The target is a MarR family transcriptional regulator from Actinomycetes: MIRGPDIERPSFMEEEVDREQSGSDLEAVTSAVLTASRVLVSISARSLAAAEDRLTLPQFRMLLVLGRAETKLVTLAERLAVNSSTAMRMADRLAAAGFLQREVNPHNRRETLLRLTDSGRQIVDEVSARRKAEIGAIISRMSPAKRRALIAAMKEFNEAAGEPPAHVPFPLGWPDTQAP

The starting design was a 71-residue helical minibinder: MSLEELIEEAIELAKEQGDKDKKDEEEAIEHVKEEHGISLEEAAKQVIKDYKVLLEQFAAFSEYIKEAKKQ

Backbone model:
Amino acid sequence: MIRGPDIERPSFMEEEVDREQSGSDLEAVTSAVLTASRVLVSISARSLAAAEDRLTLPQFRMLLVLGRAETKLVTLAERLAVNSSTAMRMADRLAAAGFLQREVNPHNRRETLLRLTDSGRQIVDEVSARRKAEIGAIISRMSPAKRRALIAAMKEFNEAAGEPPAHVPFPLGWPDTQAP
Amino acid sequence: MSLEELIEEAIELAKEQGDKDKKDEEEAIEHVKEEHGISLEEAAKQVIKDYKVLLEQFAAFSEYIKEAKKQ
Repeated sequence: MIRGPDIERPSFMEEEVDREQSGSDLEAVTSAVLTASRVLVSISARSLAAAEDRLTLPQFRMLLVLGRAETKLVTLAERLAVNSSTAMRMADRLAAAGFLQREVNPHNRRETLLRLTDSGRQIVDEVSARRKAEIGAIISRMSPAKRRALIAAMKEFNEAAGEPPAHVPFPLGWPDTQAP
Repeated sequence: MSLEELIEEAIELAKEQGDKDKKDEEEAIEHVKEEHGISLEEAAKQVIKDYKVLLEQFAAFSEYIKEAKKQ
């Protein structure tokens, strides 16, 4: 709003206030995301802890790195940041425990594909279901309008974050409902 | 460090991953040697490096599980 030659200069005042509010909003949103991230990490850790009795922790970590999707051996090695022969040995140990099976790639017979068995998939699905249930319980306390706003905000946040890293030192990341 | 010392170190690190078979470690080192076309000594060093990477990842994972159990 401009009032002719009045000394108020509302245009300048509005621009400066907008800049300060934008910086304050950025800090407030960043803090809110950090707080939420601690909640999500805690939920993830509890869900993992609930399943740990059925396999050793190294086996459990391997299941989470592999996820539900069929995975190439070279991709597993990349995710673990180790040589393919080391990744193959880890996969063989998981297969010997009954949680993984190896298959020859039908389109490249020199390539090994890794797939969870039903037992391995059941463990991954249980962890995912526990996480989803805890997050869902939190979301159920929000209004429908706030839920929709959260979806939009999280979608934009994820797009701004870009491509997920290929290497995950903590396999707290998940196979999602998304395809490989 | 000699090849024998490197093999013993790889065996000790593998035990922390639940592996107790010395033959498995020698086979792993041989595979790395063939895959990369390097000496057995260099292959053993790479196997050791890989195990140290995995142990760091496991230690961090174990700490998260421990913290979750306290809650």

The site was mostly helical. At one end, the target's R89 and R93 formed a basic patch beside the polar N83 and T86. A nonpolar surface ran from its L80, V82 and M90 past P58 and L57 to L48, A45 and V41, with R61 along the way. The binder laid helix 3 across this surface, while helix 2 and the preceding loop faced the basic patch. None of these binders was made or assayed, so all structures and outcomes are predictions.

## Variant 1: D19T

The binder's loop residue D19, which formed salt bridges with the target's R89 and R93, became threonine. The variant scored below the starting design and could not be placed reliably on the target. Threonine probably gave up the charge pairing without supplying enough surface to compensate.

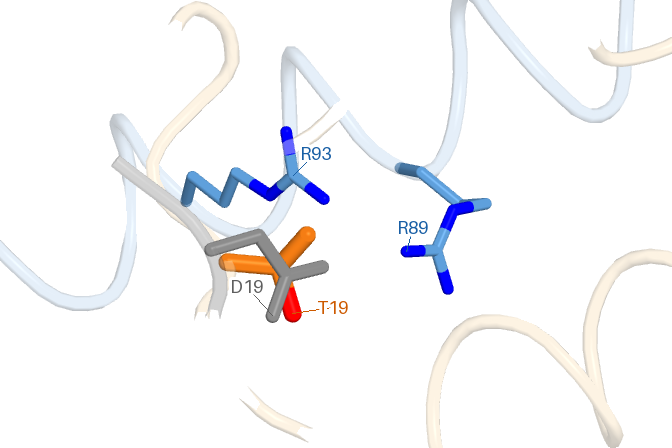
D19T superposed on the earlier pose, with the old side chain gray, the new one orange and the target's R89 and R93 blue. In every panel, a dashed line is a polar contact in that particular model; only those that persist from model to model count as bonds in the text.

## Variant 2: A28F and F58V

In the binder, A28 rested against the target's R89, and F58 against its L57 and P58. Changing them to phenylalanine and valine was predicted to be beneficial, and both changes were carried forward. F28 covered the target's S85 as well as R89, while V58 kept the old partners and added R61. The binder's E25 lost its salt bridge to R93. Improved packing at either position could account for the gain.

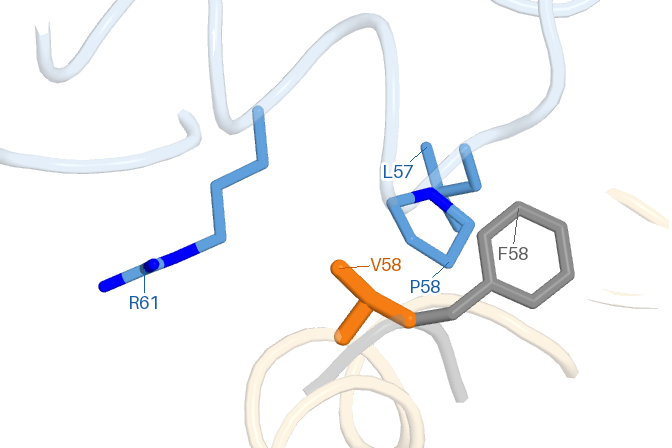
F58V in the variant's pose, beside the target's L57, P58 and R61.

## Variant 3: Q57M

Methionine replaced the binder's Q57, which lay against the target's R61 and hydrogen-bonded to both R61 and the L80 backbone. The predicted effect was strongly negative. No dependable binding mode emerged, which suggests that those hydrogen bonds helped locate helix 3. Methionine has similar reach but lacks the amide that made them.

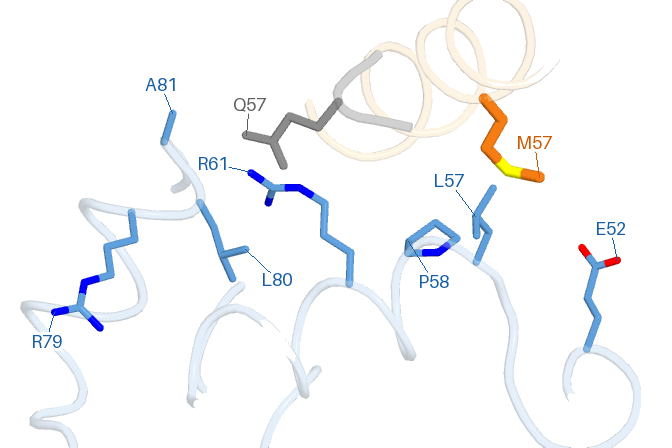
Q57M superposed on the earlier pose, near the target's R61 and L80.

## Variant 4: A68K

Near the end of helix 3, A68 sat against the target's A45 and R46. With lysine there, the design ranked far lower than the best design so far, and its placement was uncertain. A long cationic side chain probably crowded the target helix and may have been repelled by R46.

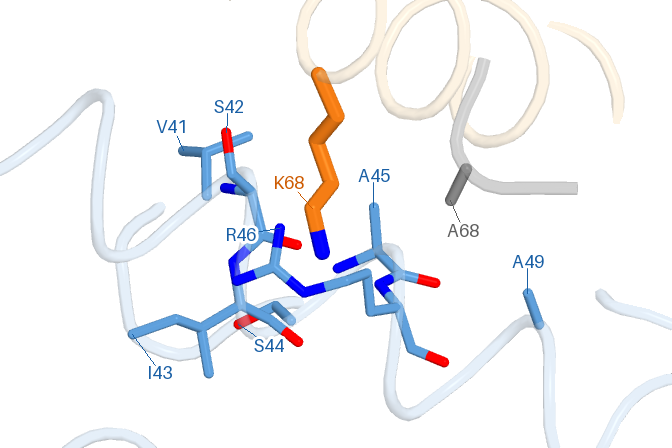
A68K superposed on the earlier pose, facing the target helix around A45 and R46.

## Variant 5: F28Y

This change added a hydroxyl to the binder's F28, whose ring contacted the target's S85 and R89. It was predicted to be neutral, and phenylalanine stayed. Y28 still leaned on R89 and hydrogen-bonded to the target backbone at S85 and T86. Elsewhere, the binder's Y64 gained contacts, while V53 lost the target's A81. The new hydrogen bonds may only have repaid the cost of taking polar groups out of water.

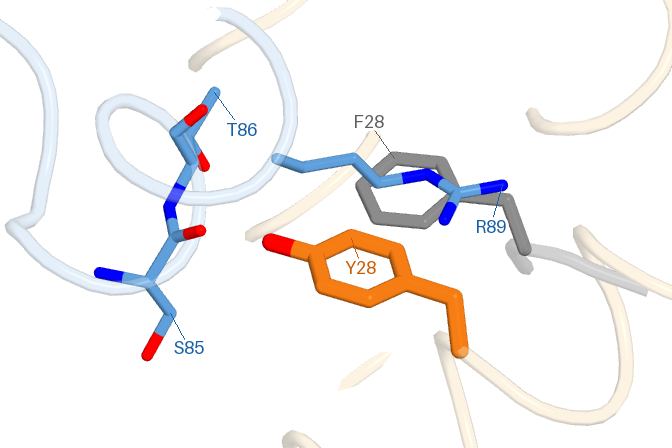
F28Y with the target's S85, T86 and R89.

## Variant 6: F28A and V53I

The binder's F28, lying on the target's S85 and R89, returned to alanine, and V53, which touched A81 and V82, became isoleucine. The pair scored below the best design so far. A28 retained only R89 and I53 only V82, and the binder's D19 lost its salt bridge to R89. Removing the ring is a plausible cause, although I53 may have contributed.

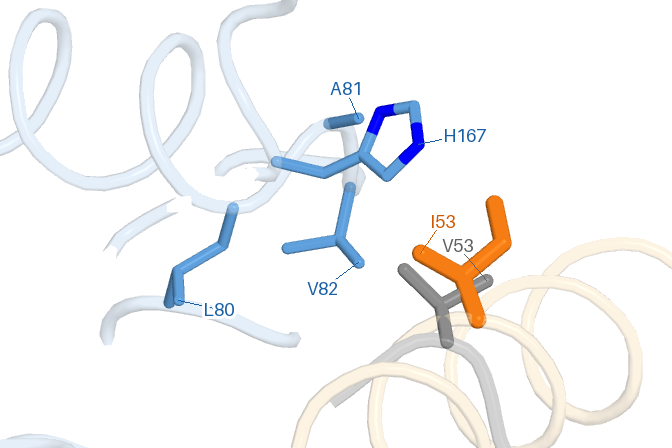
V53I beside the target's L80, A81 and V82.

## Variant 7: F61Y

The binder's F61 had contacted the target's L48, R61 and L64 at the start, but had no consistent partner in the best design so far. Tyrosine here was expected to enhance affinity and was kept. Y61 settled against the target's V41 and S44. No hydrogen bond accounted for the gain, so the hydroxyl may instead have favored a better seating of the ring.

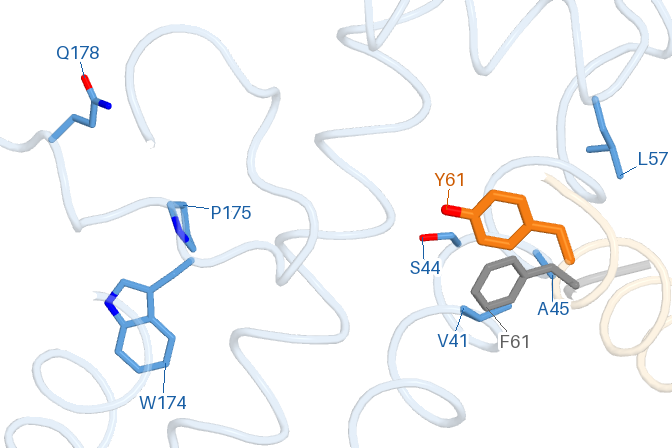
F61Y among the target's V41, S44, L57 and W174.

## Variant 8: H31R and L54I

Arginine replaced the binder's H31, which had no regular target contact, and isoleucine replaced L54, nestled among the target's L80, V82 and M90. The variant ranked lower than the best design so far. I54 kept those partners and added P58, but R31 came close to the target's R89. Charge repulsion may have outweighed the extra packing, or the β-branched isoleucine may have suited the helix less well.

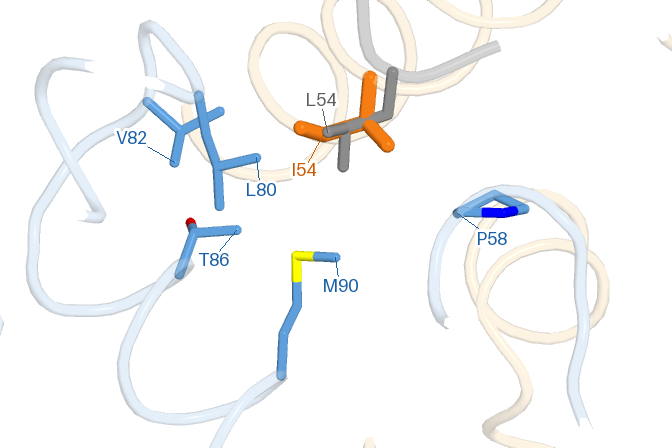
L54I with the target's P58, L80, V82 and M90.

## Variant 9: Y51W

The binder's Y51, hydrogen-bonded to the target's R89, was enlarged to tryptophan. The predicted effect was negative. W51 spread over the target's T86, R89 and M90, but the hydrogen bond disappeared, as did one from the binder's D24 backbone to R89. Added surface apparently did not make up for these polar contacts.

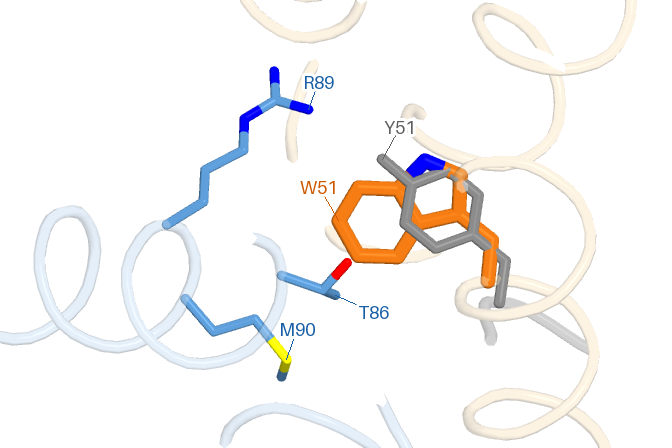
Y51W beside the target's T86, R89 and M90.

## Variant 10: E16S and F28Q

In the binder, E16 only grazed the target's T56 and P58, while F28 covered S85 and R89. Serine and glutamine in their places were predicted to be deleterious. The S16 backbone hydrogen-bonded to T56, but Q28 reached only R89, and the binder's Y51 lost its bond to that arginine. A flexible amide may have supported this region less well than a ring, though the changes were not separated.

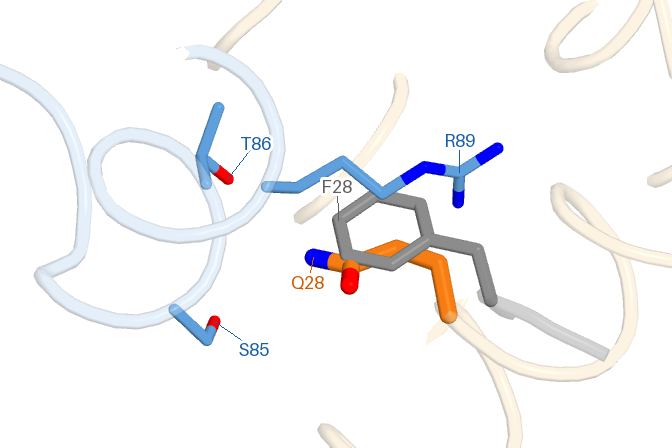
F28Q with the target's S85, T86 and R89.

## Variant 11: E16K and V58Y

The binder's E16, at the fringe of the target's T56 and P58, became lysine, and V58, against L57, P58 and R61, became tyrosine. This combination scored below the best design so far. K16 merely brushed P58, while Y58 kept L57 and R61 but traded P58 for the target's W174. The larger residue may have fitted poorly beside the proline, although the charge reversal could also have mattered.

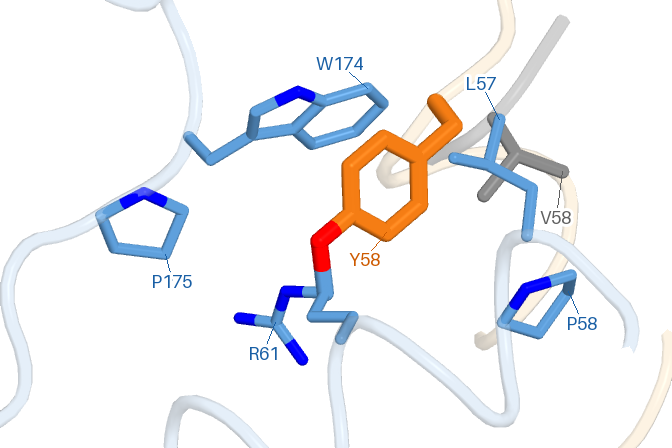
V58Y among the target's L57, P58, R61 and W174.

## Variant 12: Q17E and Q57E

Two binder glutamines became glutamates: Q17, which touched the target's P58, and Q57, which bonded to R61 and the L80 backbone. Together they were expected to reduce affinity sharply. E17 formed a salt bridge with the target's R93, and E57 formed one with R61 and touched V41, but the L80 bond was gone. Glutamate cannot donate a hydrogen bond to a backbone carbonyl, which may explain why the new charge pairs did not suffice.

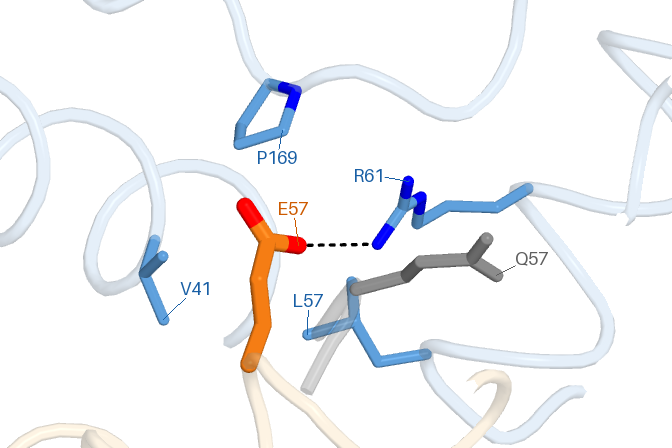
Q57E in the variant's pose, with the target's V41, L57 and R61.

## Variant 13: H36S and D50M

Serine replaced the binder's H36, which skimmed the target's N83 and S85. Methionine replaced D50, which touched the target's V82 and hydrogen-bonded to T86 and to the side chain and backbone of N83. The variant ranked far lower than the best design so far, with no credible docking arrangement. Loss of the aspartate's hydrogen bonds seems the likelier cause, given how little H36 touched.

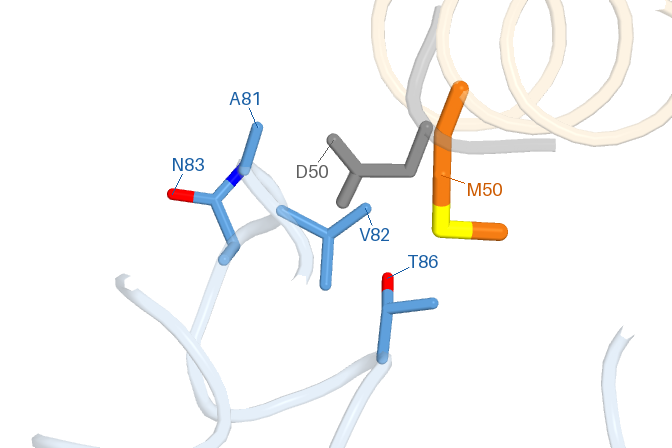
D50M superposed on the earlier pose, near the target's V82, N83 and T86.

## Variant 14: Q46H

The binder's Q46, another hydrogen-bond partner of the target's N83, became histidine. This change was predicted to be strongly deleterious, and the complex could not be modelled with confidence. The shorter, stiffer side chain probably could not reproduce the glutamine's bonding geometry.

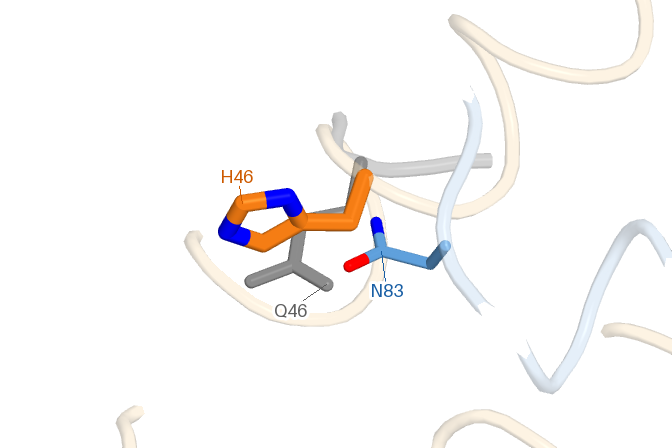
Q46H superposed on the earlier pose, beside the target's N83.

## Variant 15: Q46I and L55V

Here Q46, bonded to the target's N83, became isoleucine, and the binder's L55, in marginal contact with P58, became valine. The design scored far below the best design so far. Neither new residue held a consistent contact, the binder shifted, and its D24 backbone lost the bond to the target's R89. This again suggested a need for glutamine at 46, though L55V may have added to the loss.

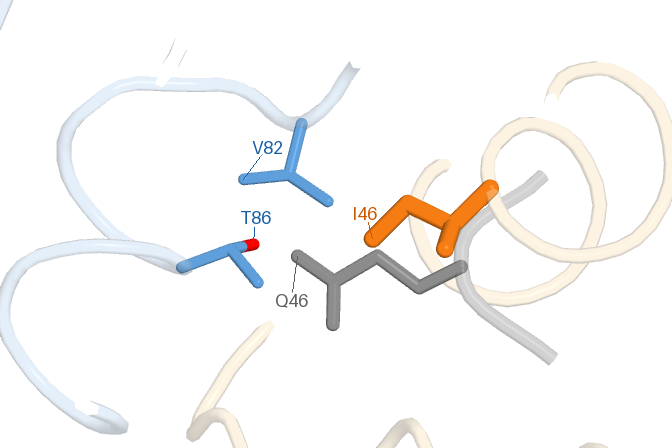
Q46I in the variant's pose, with the target's V82 and T86.

## Variant 16: Q17V and D19F

Valine replaced the binder's Q17, which rested on the target's P58, and phenylalanine replaced D19, the salt-bridge partner of R89 and R93. The predicted effect was positive, and both changes were carried forward. V17 contacted the target's M90 and hydrogen-bonded through its backbone to T56, while F19 lay against R89, M90 and R93. Arginines offer flat and aliphatic surfaces as well as charge, so a nonpolar cluster here plausibly replaced the salt bridges in a way that threonine alone could not. Neither change can take sole credit.

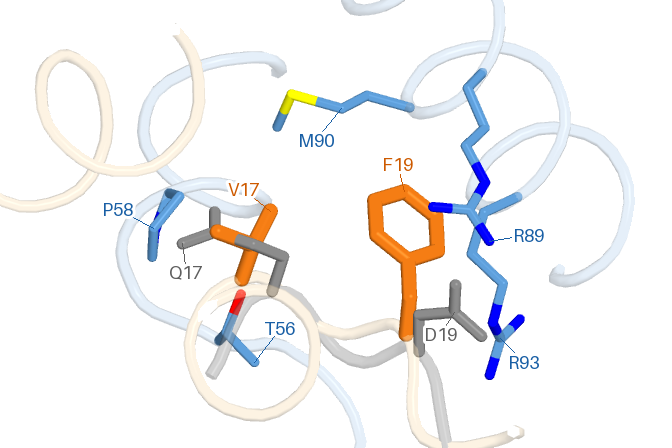
D19F and Q17V with the target's T56, P58, R89, M90 and R93.

## Variant 17: F28D and V58M

The binder's F28, on the target's S85 and R89, became aspartate, and V58, on L57, P58 and R61, became methionine. The pair ranked lower than the best design so far. D28 formed salt bridges with R89 and R93 but lost S85, and M58 lost P58. Hydrogen bonds from the binder's D24 backbone to R89 and from E35 to S85 also went. The added charge pairing apparently did not cover these losses.

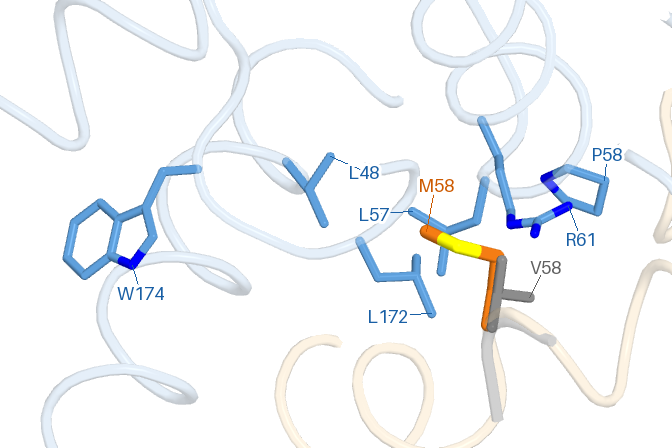
V58M among the target's L57, P58, R61 and W174.

## Variant 18: E25I and D50I

Isoleucine replaced both the binder's E25, salt-bridged to the target's R89, and D50, hydrogen-bonded to N83 and T86. The changes were expected to reduce affinity greatly, and no reliable placement remained. Both removed polar contacts, and the outcome was consistent with an anchoring role for D50, although that residue was never changed alone.

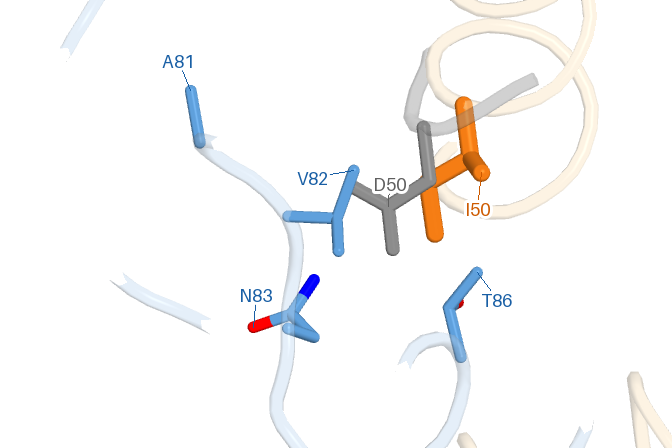
D50I superposed on the earlier pose, near the target's V82, N83 and T86.

## The best design and what the target favors

Variant 16 was the best overall and ranked far higher than the start, carrying Q17V, D19F, A28F, F58V and F61Y: MSLEELIEEAIELAKEVGFKDKKDEEEFIEHVKEEHGISLEEAAKQVIKDYKVLLEQVAAYSEYIKEAKKQ

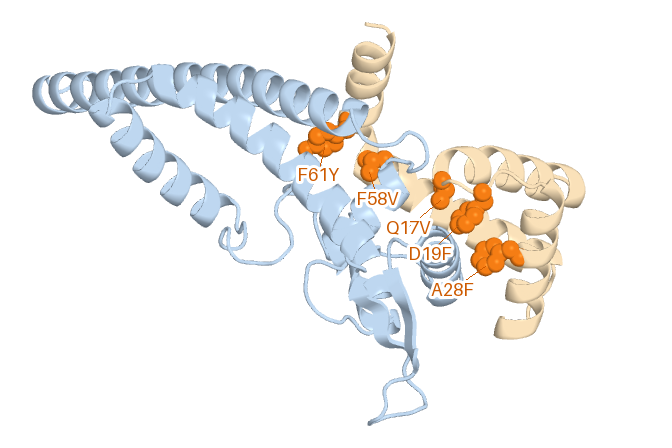
The final complex, with the target pale blue, the binder pale orange and the side chains that differ from the start as orange spheres.

The predictions favor precisely matched polar groups along the binder's helix 3: glutamine at 57 for the target's R61 and L80 backbone, glutamine at 46 near N83, and tyrosine at 51 for R89. Aspartate at 50, facing N83 and T86, probably belongs with them. Around these, they favor nonpolar packing, with leucine at 54 against the target's L80, V82 and M90, a compact valine at 58 beside P58, tyrosine at 61 toward V41 and S44, and a small alanine at 68.

At the target's basic patch, the favored design offers rings: phenylalanine or tyrosine at binder position 28, and phenylalanine at 19 together with valine at 17. Much of that evidence, like that for 54 and 58, came from paired changes. The predictions argue against positive charges near the target's R46 or R89, larger residues at 51, 58 or 68, and above all replacing the polar residues at 46, 50 and 57, even when a salt bridge is offered in exchange.